# Fitting a minibinder to an Rrf2 family regulator

How does a small protein grip a surface where alanines offer little to hold and long, charged side chains prefer water? That is the problem at this site on an Rrf2 family transcriptional regulator from Alphaproteobacteria. Our 63-residue minibinder approaches it mainly with four strands and their loops.

Target sequence: MLSQRARYAIRAMFNVAPRAEPVSAARIAAEEAIPRKFLEAILADLKKAGLVESSRGALGGYRLARPGDEISFADVLRVVDGPLALAPCASRTAYRQCDDCRDVETCETRRTLLAVRDATAAILEGRHFGPSGDERPAACAMPPQDARVDS

Starting binder: MIEREHYPNDKLLEVDVYGKVSEEEFEEIKKLIKKLAKEYNAEEVRSYYDDEENVYFFVLWLR

Predicted complex (target, then binder):
Amino acid sequence: MLSQRARYAIRAMFNVAPRAEPVSAARIAAEEAIPRKFLEAILADLKKAGLVESSRGALGGYRLARPGDEISFADVLRVVDGPLALAPCASRTAYRQCDDCRDVETCETRRTLLAVRDATAAILEGRHFGPSGDERPAACAMPPQDARVDS
Amino acid sequence: MIEREHYPNDKLLEVDVYGKVSEEEFEEIKKLIKKLAKEYNAEEVRSYYDDEENVYFFVLWLR
Repeated sequence: MLSQRARYAIRAMFNVAPRAEPVSAARIAAEEAIPRKFLEAILADLKKAGLVESSRGALGGYRLARPGDEISFADVLRVVDGPLALAPCASRTAYRQCDDCRDVETCETRRTLLAVRDATAAILEGRHFGPSGDERPAACAMPPQDARVDS
Repeated sequence: MIEREHYPNDKLLEVDVYGKVSEEEFEEIKKLIKKLAKEYNAEEVRSYYDDEENVYFFVLWLR
């Protein structure tokens, strides 16, 4: 299941990607309904991984470190949640035997979870934070960034 | 634990409430938010709850 931290990170990336100028963490948090401290931690991890960059000063803030079409959903999820696997024994990048595993070579649960991991990785690696200015996909249906919301 | 931060350049005030809160405590928090909205002349107040981190947070958009 997608963690709330991962959902926050995806929303932050979509907030930042279309902007021509850097945007402050406070502005992102307010527009995307993310608690400030959690967003700041997420942005620090994304910056450490080279997905966003920050600048200082009154006009400072965050922007993508690379073009959005070069940053996949998988890139972001790996930074904030780690391997894409549903279980340690079904990871291709950080394999670890599950606590209740009896025989890894014959475990049908592991085989199924590995197949799920591979399918989801393929989809997530093929989705990017596309060029700013393009129409958002209808499936995203996110409100405009400057739209007001009833409280 | 309640934390608040004023961002004058962004015209925002954020109030974060960490931890489990009783019904009585939440009523006091709502009173605090109304007081802050008047004090800071807020245009809009939005409230949210993050159930994984157990945080209520309030965003006051300022004039």

All structures and outcomes here are computational predictions, not experimental measurements of binding. Each candidate is compared with the working design, the best so far, and replaces it only by ranking higher. Target residues are always marked as such; all others belong to the binder.

## 1. Two positions on strand 3

Problem: V45 only grazes target S151, while Y48 rests on target A33. What does V45->L/Y48->E do?

Solution: The candidate scores below the starting design, and the calculation cannot place it reliably. Trading a ring for a charge beside alanine may be costly, but the leucine could also contribute.

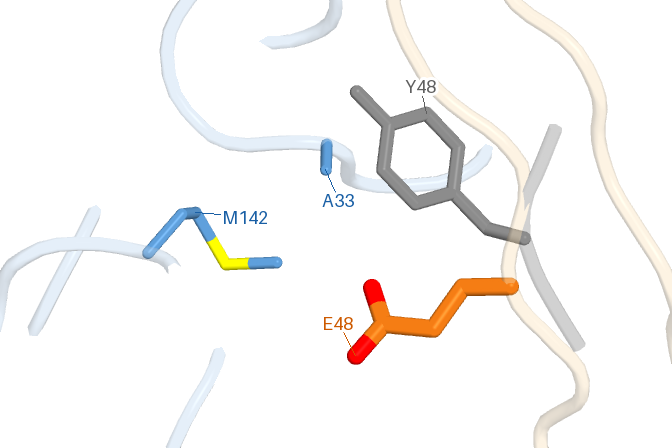
Y48->E near target A33 and M142, with the old side chain gray, the new one orange and target residues blue. In every panel, a dashed line is a polar contact in that particular model; the text counts only contacts that most of the models share.

## 2. Tryptophan at position 50

Problem: D50 touches and hydrogen-bonds to target Q4 and Y8. How does D50->W compare?

Solution: It ranks about level, so D50 stays. Tryptophan keeps the bond to target Q4 and reaches target I34, P35 and F38. The bond to target Y8 disappears, as does L12's contact with target A26, so gains and losses may cancel.

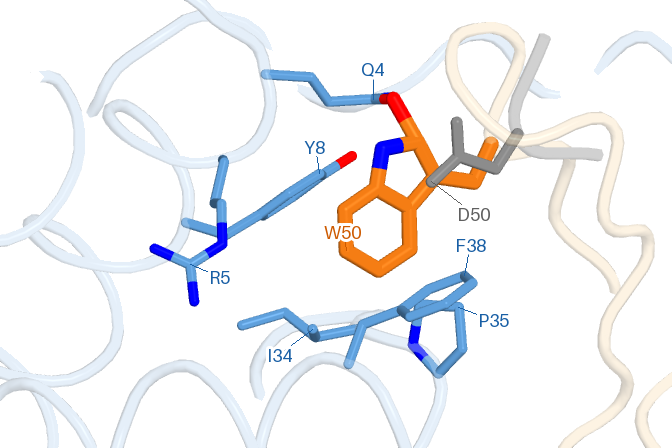
D50->W with target Q4, R5, Y8, I34, P35 and F38.

## 3. Strands 1 and 3

Problem: Y7 lies against target A26 and R36, hydrogen-bonding to the latter. E44 forms a salt bridge with target R148, and R46 brushes target A147. What follows from Y7->L/E44->T/R46->N?

Solution: The calculation disfavors it and finds no dependable binding mode. Leucine cannot make tyrosine's hydrogen bond, nor threonine a salt bridge, but the effects cannot be separated.

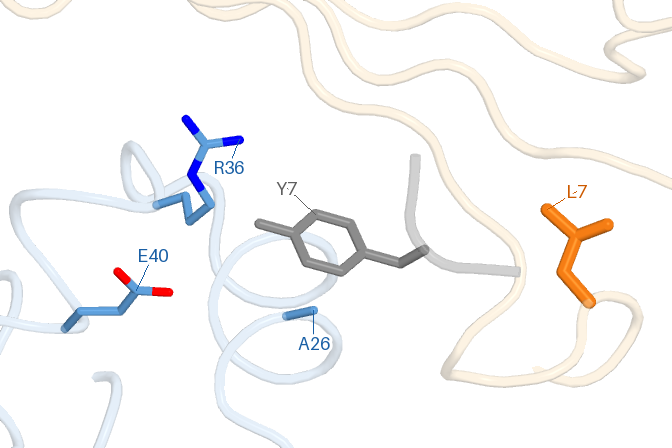
Y7->L, overlaid on the earlier design's pose, with target A26, R36 and E40.

## 4. Strand 2 and the helix

Problem: E14 touches target R36 and hydrogen-bonds to its backbone; K34 has no lasting target contact. How does E14->F/K34->R fare?

Solution: It scores above the starting design and becomes the working design. F14 covers target A26, A29, A30 and R36, while R34 meets target S151. E5 and D16 gain salt bridges to target R36, Y7 loses its hydrogen bond there, and L12 reaches target R27. A flat ring plausibly suits the alanine patch, though neither substitution is tested alone.

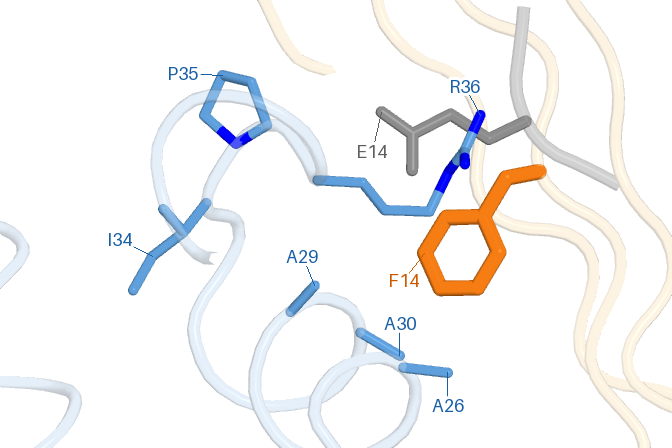
E14->F with target A26, A29, A30, I34, P35 and R36.

## 5. An amide at position 52

Problem: E52, in a loop, leans on target Q4. E52->Q keeps its shape but removes its charge. Does that matter?

Solution: Here it is expected to reduce affinity, and the modelled complex becomes uncertain. E52 has no salt bridge to lose in this design, so the contacts leave the result unexplained.

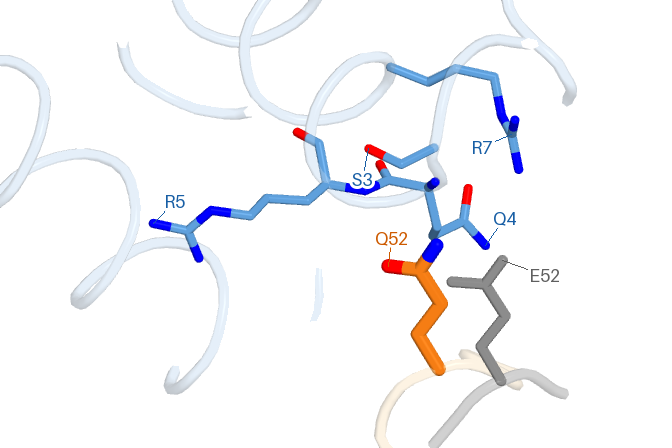
E52->Q, overlaid on the earlier design's pose, with target S3, Q4, R5 and R7.

## 6. A hydroxyl at position 57

Problem: On strand 4, F57 sits against target A33, I34 and P35. What is the effect of F57->Y?

Solution: The candidate ranks lower, with no trustworthy pose. The added hydroxyl lengthens a rigid side chain, which may then fit poorly against this stretch of the target.

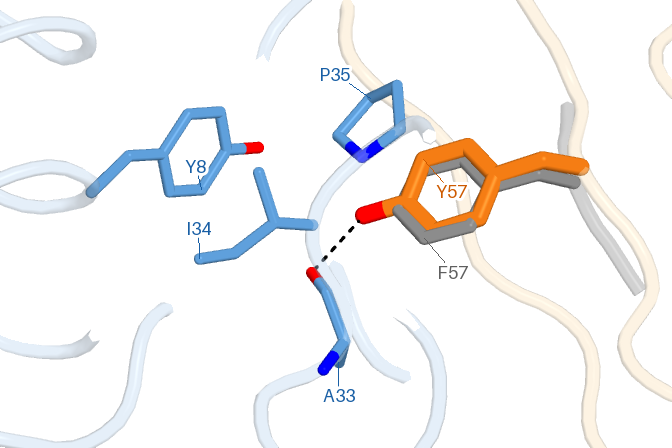
F57->Y with target Y8, A33, I34 and P35.

## 7. Positions 5 and 55

Problem: E5 pairs with the charge of target R36, and V55 contacts target P35. Where does E5->R/V55->A rank?

Solution: It ranks far lower, and its placement is unresolved. Arginine probably turns attraction into repulsion, while alanine offers the proline less surface. Either could account for the drop.

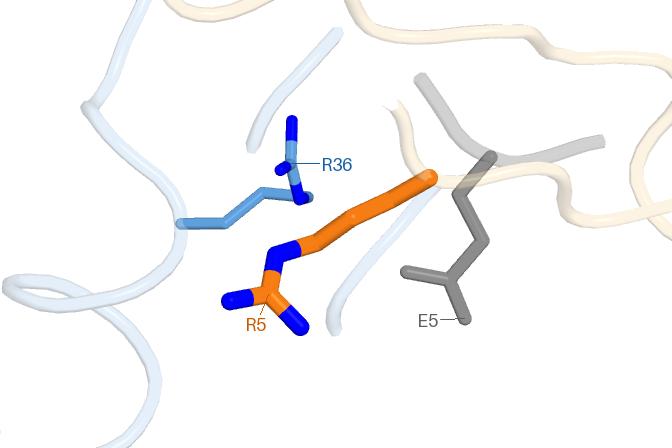
E5->R beside target R36.

## 8. Two loops

Problem: D10 hydrogen-bonds to target S24 and, through its backbone, to target R27. E52 touches target Q4. What happens with D10->P/E52->M?

Solution: The calculation strongly disfavors the pair and yields no convincing complex. Proline lacks both a carboxylate and a backbone NH, so it may undo D10's bonds. Methionine's share is unknown.

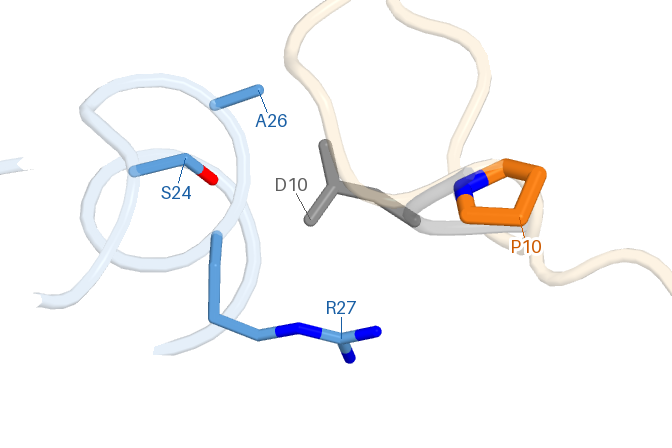
D10->P, overlaid on the earlier design's pose, with target S24, A26 and R27.

## 9. Positions 12 and 34

Problem: L12 nestles against target A26, R27 and A30, and R34 against target S151. How do the conservative substitutions L12->M/R34->K perform?

Solution: Together they score far below the working design, without a reliable pose. Flexible methionine may fill the patch less well than branched leucine, but the simultaneous return to lysine prevents assigning blame.

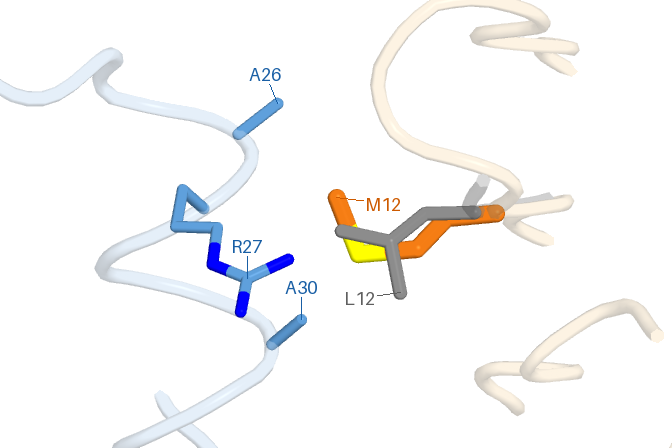
L12->M with target A26, R27 and A30.

## 10. Strands 2 and 4

Problem: D16 makes a salt bridge to target R36, and F57 covers target A33, I34 and P35. What comes of D16->Y/F57->L?

Solution: Affinity is expected to fall sharply, and the binder finds no well-defined position. Removing an acidic partner of target R36 is one plausible cause; the altered shape at 57 is another.

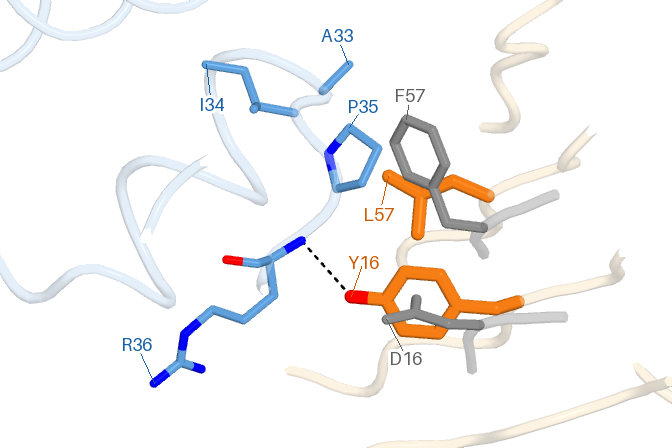
F57->L/D16->Y with target A33, I34, P35 and R36.

## 11. Tyrosine at position 47

Problem: S47 hydrogen-bonds to the backbone of A147 in the target's C-terminal tail. What does S47->Y change?

Solution: This substitution is expected to enhance affinity greatly, and it joins the working design. Y47 lies against target A147 and V149. V45 now also touches target V149, and E52 gains a salt bridge to target R7. The ring likely gives the tail a nonpolar resting surface that serine cannot provide.

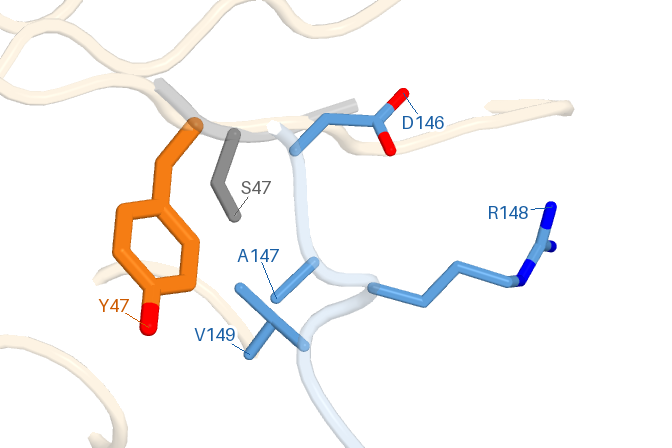
S47->Y with target D146, A147, R148 and V149.

## 12. Position 52 in a new setting

Problem: E52 now both touches target Q4 and pairs with target R7. How does E52->Q fare on this background?

Solution: The ranking is essentially unchanged, and E52 stays. Q52 keeps the contact with target Q4 but not the salt bridge. Y47 gains a backbone hydrogen bond to target A147, while D50 no longer rests on target Y8. Set beside candidate 5, this suggests that the charge's value depends on the rest of the interface.

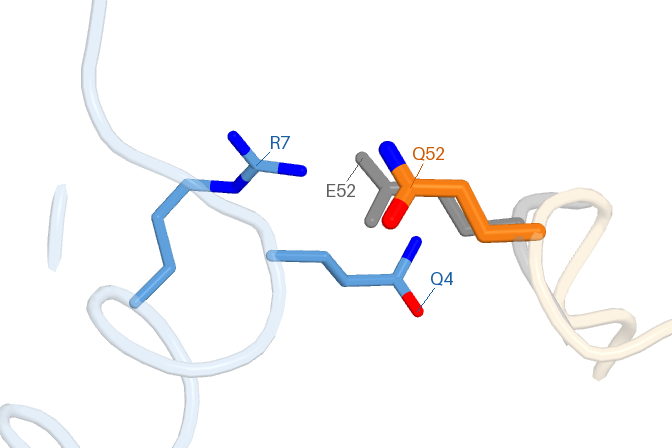
E52->Q with target Q4 and R7.

## 13. Positions 48 and 52

Problem: Y48 contacts target A33, while E52 engages target Q4 and R7. What is the verdict on Y48->F/E52->Q?

Solution: The pair ranks lower. F48 touches target A33, P144 and Q145, and Q52 again keeps only target Q4. Since E52->Q alone is neutral on this design, the missing tyrosine hydroxyl is the likely cause, although no lost hydrogen bond appears to explain it.

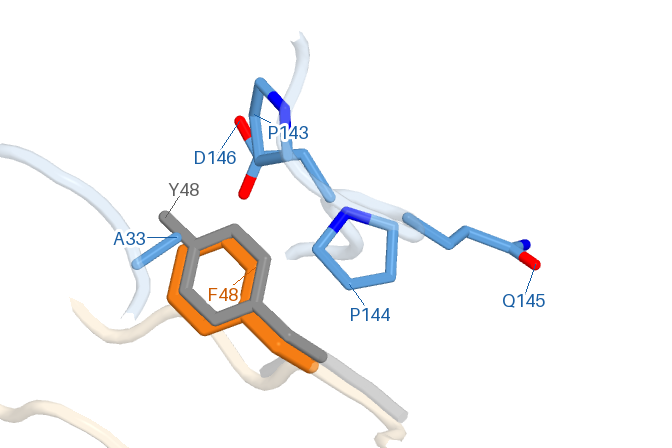
Y48->F with target A33, P143, P144, Q145 and D146.

## 14. Positions 3 and 48

Problem: E3 forms a salt bridge with target K37, and Y48 lies on target A33. How is E3->W/Y48->K rated?

Solution: It is heavily disfavored by the calculation, which settles on no clear arrangement. Tryptophan gives up a charge pair and lysine gives up the ring at 48; both losses may matter.

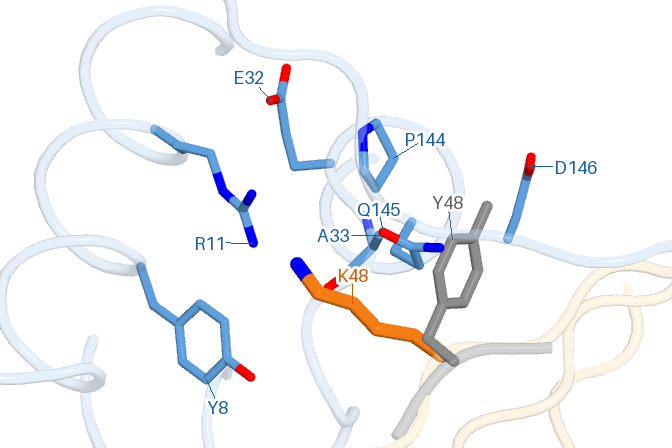
Y48->K, overlaid on the earlier design's pose, with target Y8, R11, E32, A33, P144, Q145 and D146.

## 15. An acid at position 7

Problem: Y7 spans target A26 and the positively charged target R36. What does Y7->E bring?

Solution: The candidate scores below the working design. E7 touches only target A26 and makes no salt bridge. D16 also loses its bridge to target R36, and R34 its contact with target S151. The ring may help organize this area in a way that another acid does not.

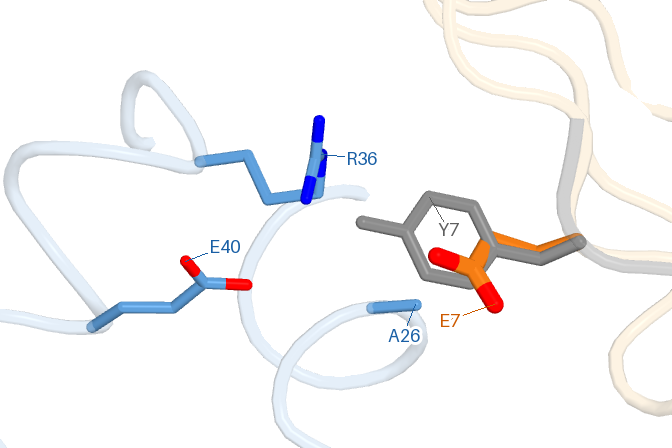
Y7->E with target A26, R36 and E40.

## 16. Three tyrosines

Problem: Y7 touches target A26 and R36, Y47 target A147 and V149, and Y48 target A33. What results from Y7->V/Y47->S/Y48->F?

Solution: Predicted affinity declines. V7 retains only target A26, F48 stays on target A33, and S47 has no persistent contact. R34 and V45 lose their hold on the tail, and E5 sits near the like charge of target E40, though D10 gains a salt bridge to target R27. Releasing the tail fits candidate 11, but all three substitutions may contribute.

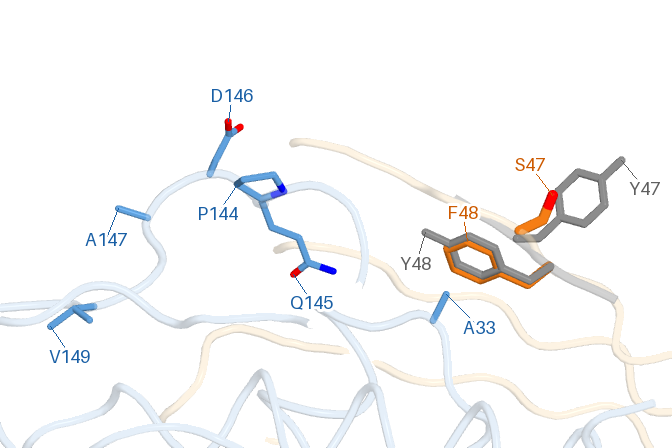
Y47->S/Y48->F with target A33, P144, Q145, D146, A147 and V149.

## 17. Three glutamates

Problem: E3 pairs with target K37, E52 engages target Q4 and R7, and E53 touches target F38. How does E3->Y/E52->Y/E53->I place?

Solution: It scores far below the working design, and no credible pose emerges. Two salt bridges become impossible. The one at 52 is dispensable in candidate 12, which points toward E3 or a poor fit of the new side chains.

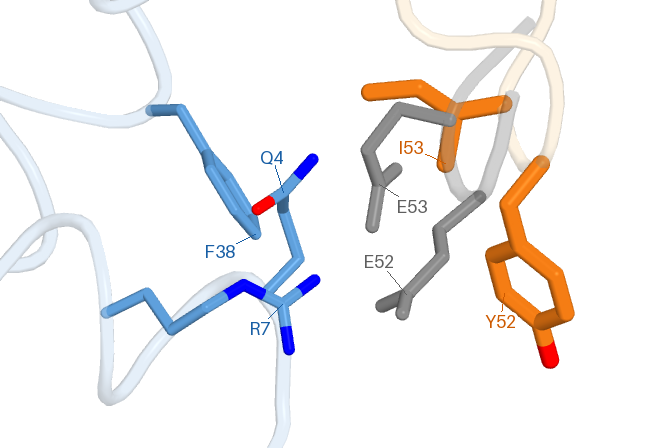
E52->Y/E53->I, overlaid on the earlier design's pose, with target Q4, R7 and F38.

## 18. A loop and strand 4

Problem: E52 engages target Q4 and R7, E53 touches target F38, and F57 lies on target A33, I34 and P35. What does E52->Q/E53->L/F57->Q do?

Solution: The calculation favors it, and all three substitutions are kept. Q52 stays on target Q4, and L53 covers target P35 and F38. Q57 touches target P35 and hydrogen-bonds to the backbone of target I34 and R36. V45 and Y47 gain backbone hydrogen bonds to the tail, while Y7 slips off target R36 and D50 no longer rests on target Y8.

E52->Q alone is neutral in candidate 12, so the gain probably comes from leucine's nonpolar contacts, Q57's bonds to the target's backbone, or both.

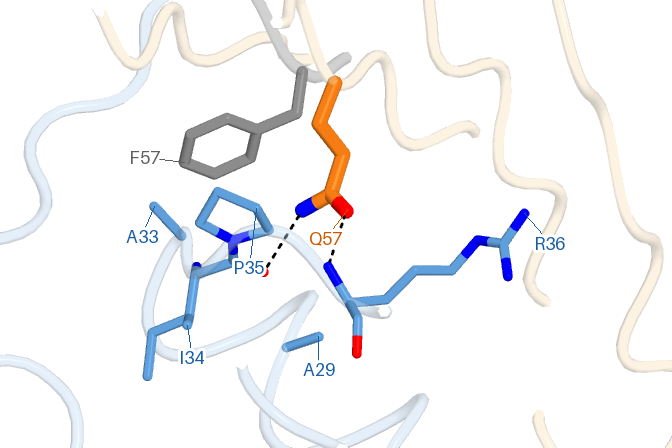
F57->Q with target A29, A33, I34, P35 and R36.

## What the target wants

Candidate 18 is the best overall. It ranks far above the start, has a confidently predicted interface, and carries E14->F/K34->R/S47->Y/E52->Q/E53->L/F57->Q.

Final binder: MIEREHYPNDKLLFVDVYGKVSEEEFEEIKKLIRKLAKEYNAEEVRYYYDDQLNVYQFVLWLR

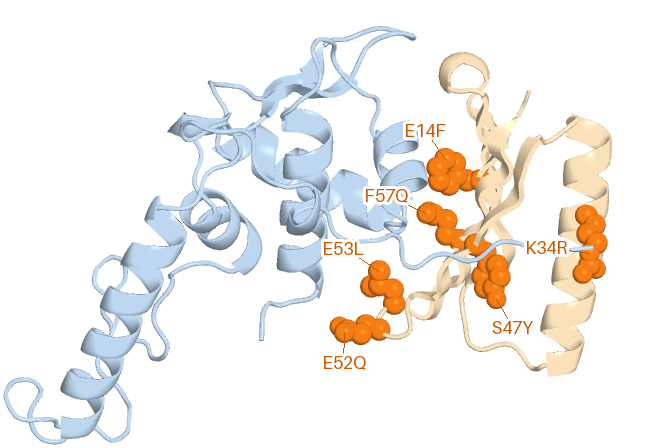
The final complex, with the target pale blue, the binder pale orange and side chains that differ from the start as orange spheres.

The predictions favor nonpolar cover for target A26, A29 and A30, supplied by Y7, L12, F14, V59 and W61. Around that patch, acids meet the target's positive charges: E3 at target K37, E5 and D16 at target R36, and E44 at target R148. D10 and D50 add hydrogen bonds.

The clearest single gain is tyrosine at 47, against target A147 and V149, with strand 3 pairing along the tail's backbone and R34 alongside. Tyrosine is also preferred at 48, where it hydrogen-bonds to target Y8 and Q145 in the final model. Near target P35 and F38, the favored combination is leucine at 53 and glutamine at 57, an amide able to bond with the target's backbone.

The calculations argue against glutamate at 7, tyrosine at 57, and losing the hydroxyl at 48. With less certainty, because these changes come in groups, they also argue against replacing the acids at 3, 5, 10 and 16 or putting a charge at 48. Extra contacts alone do not ensure a predicted gain, as tryptophan at 50 shows.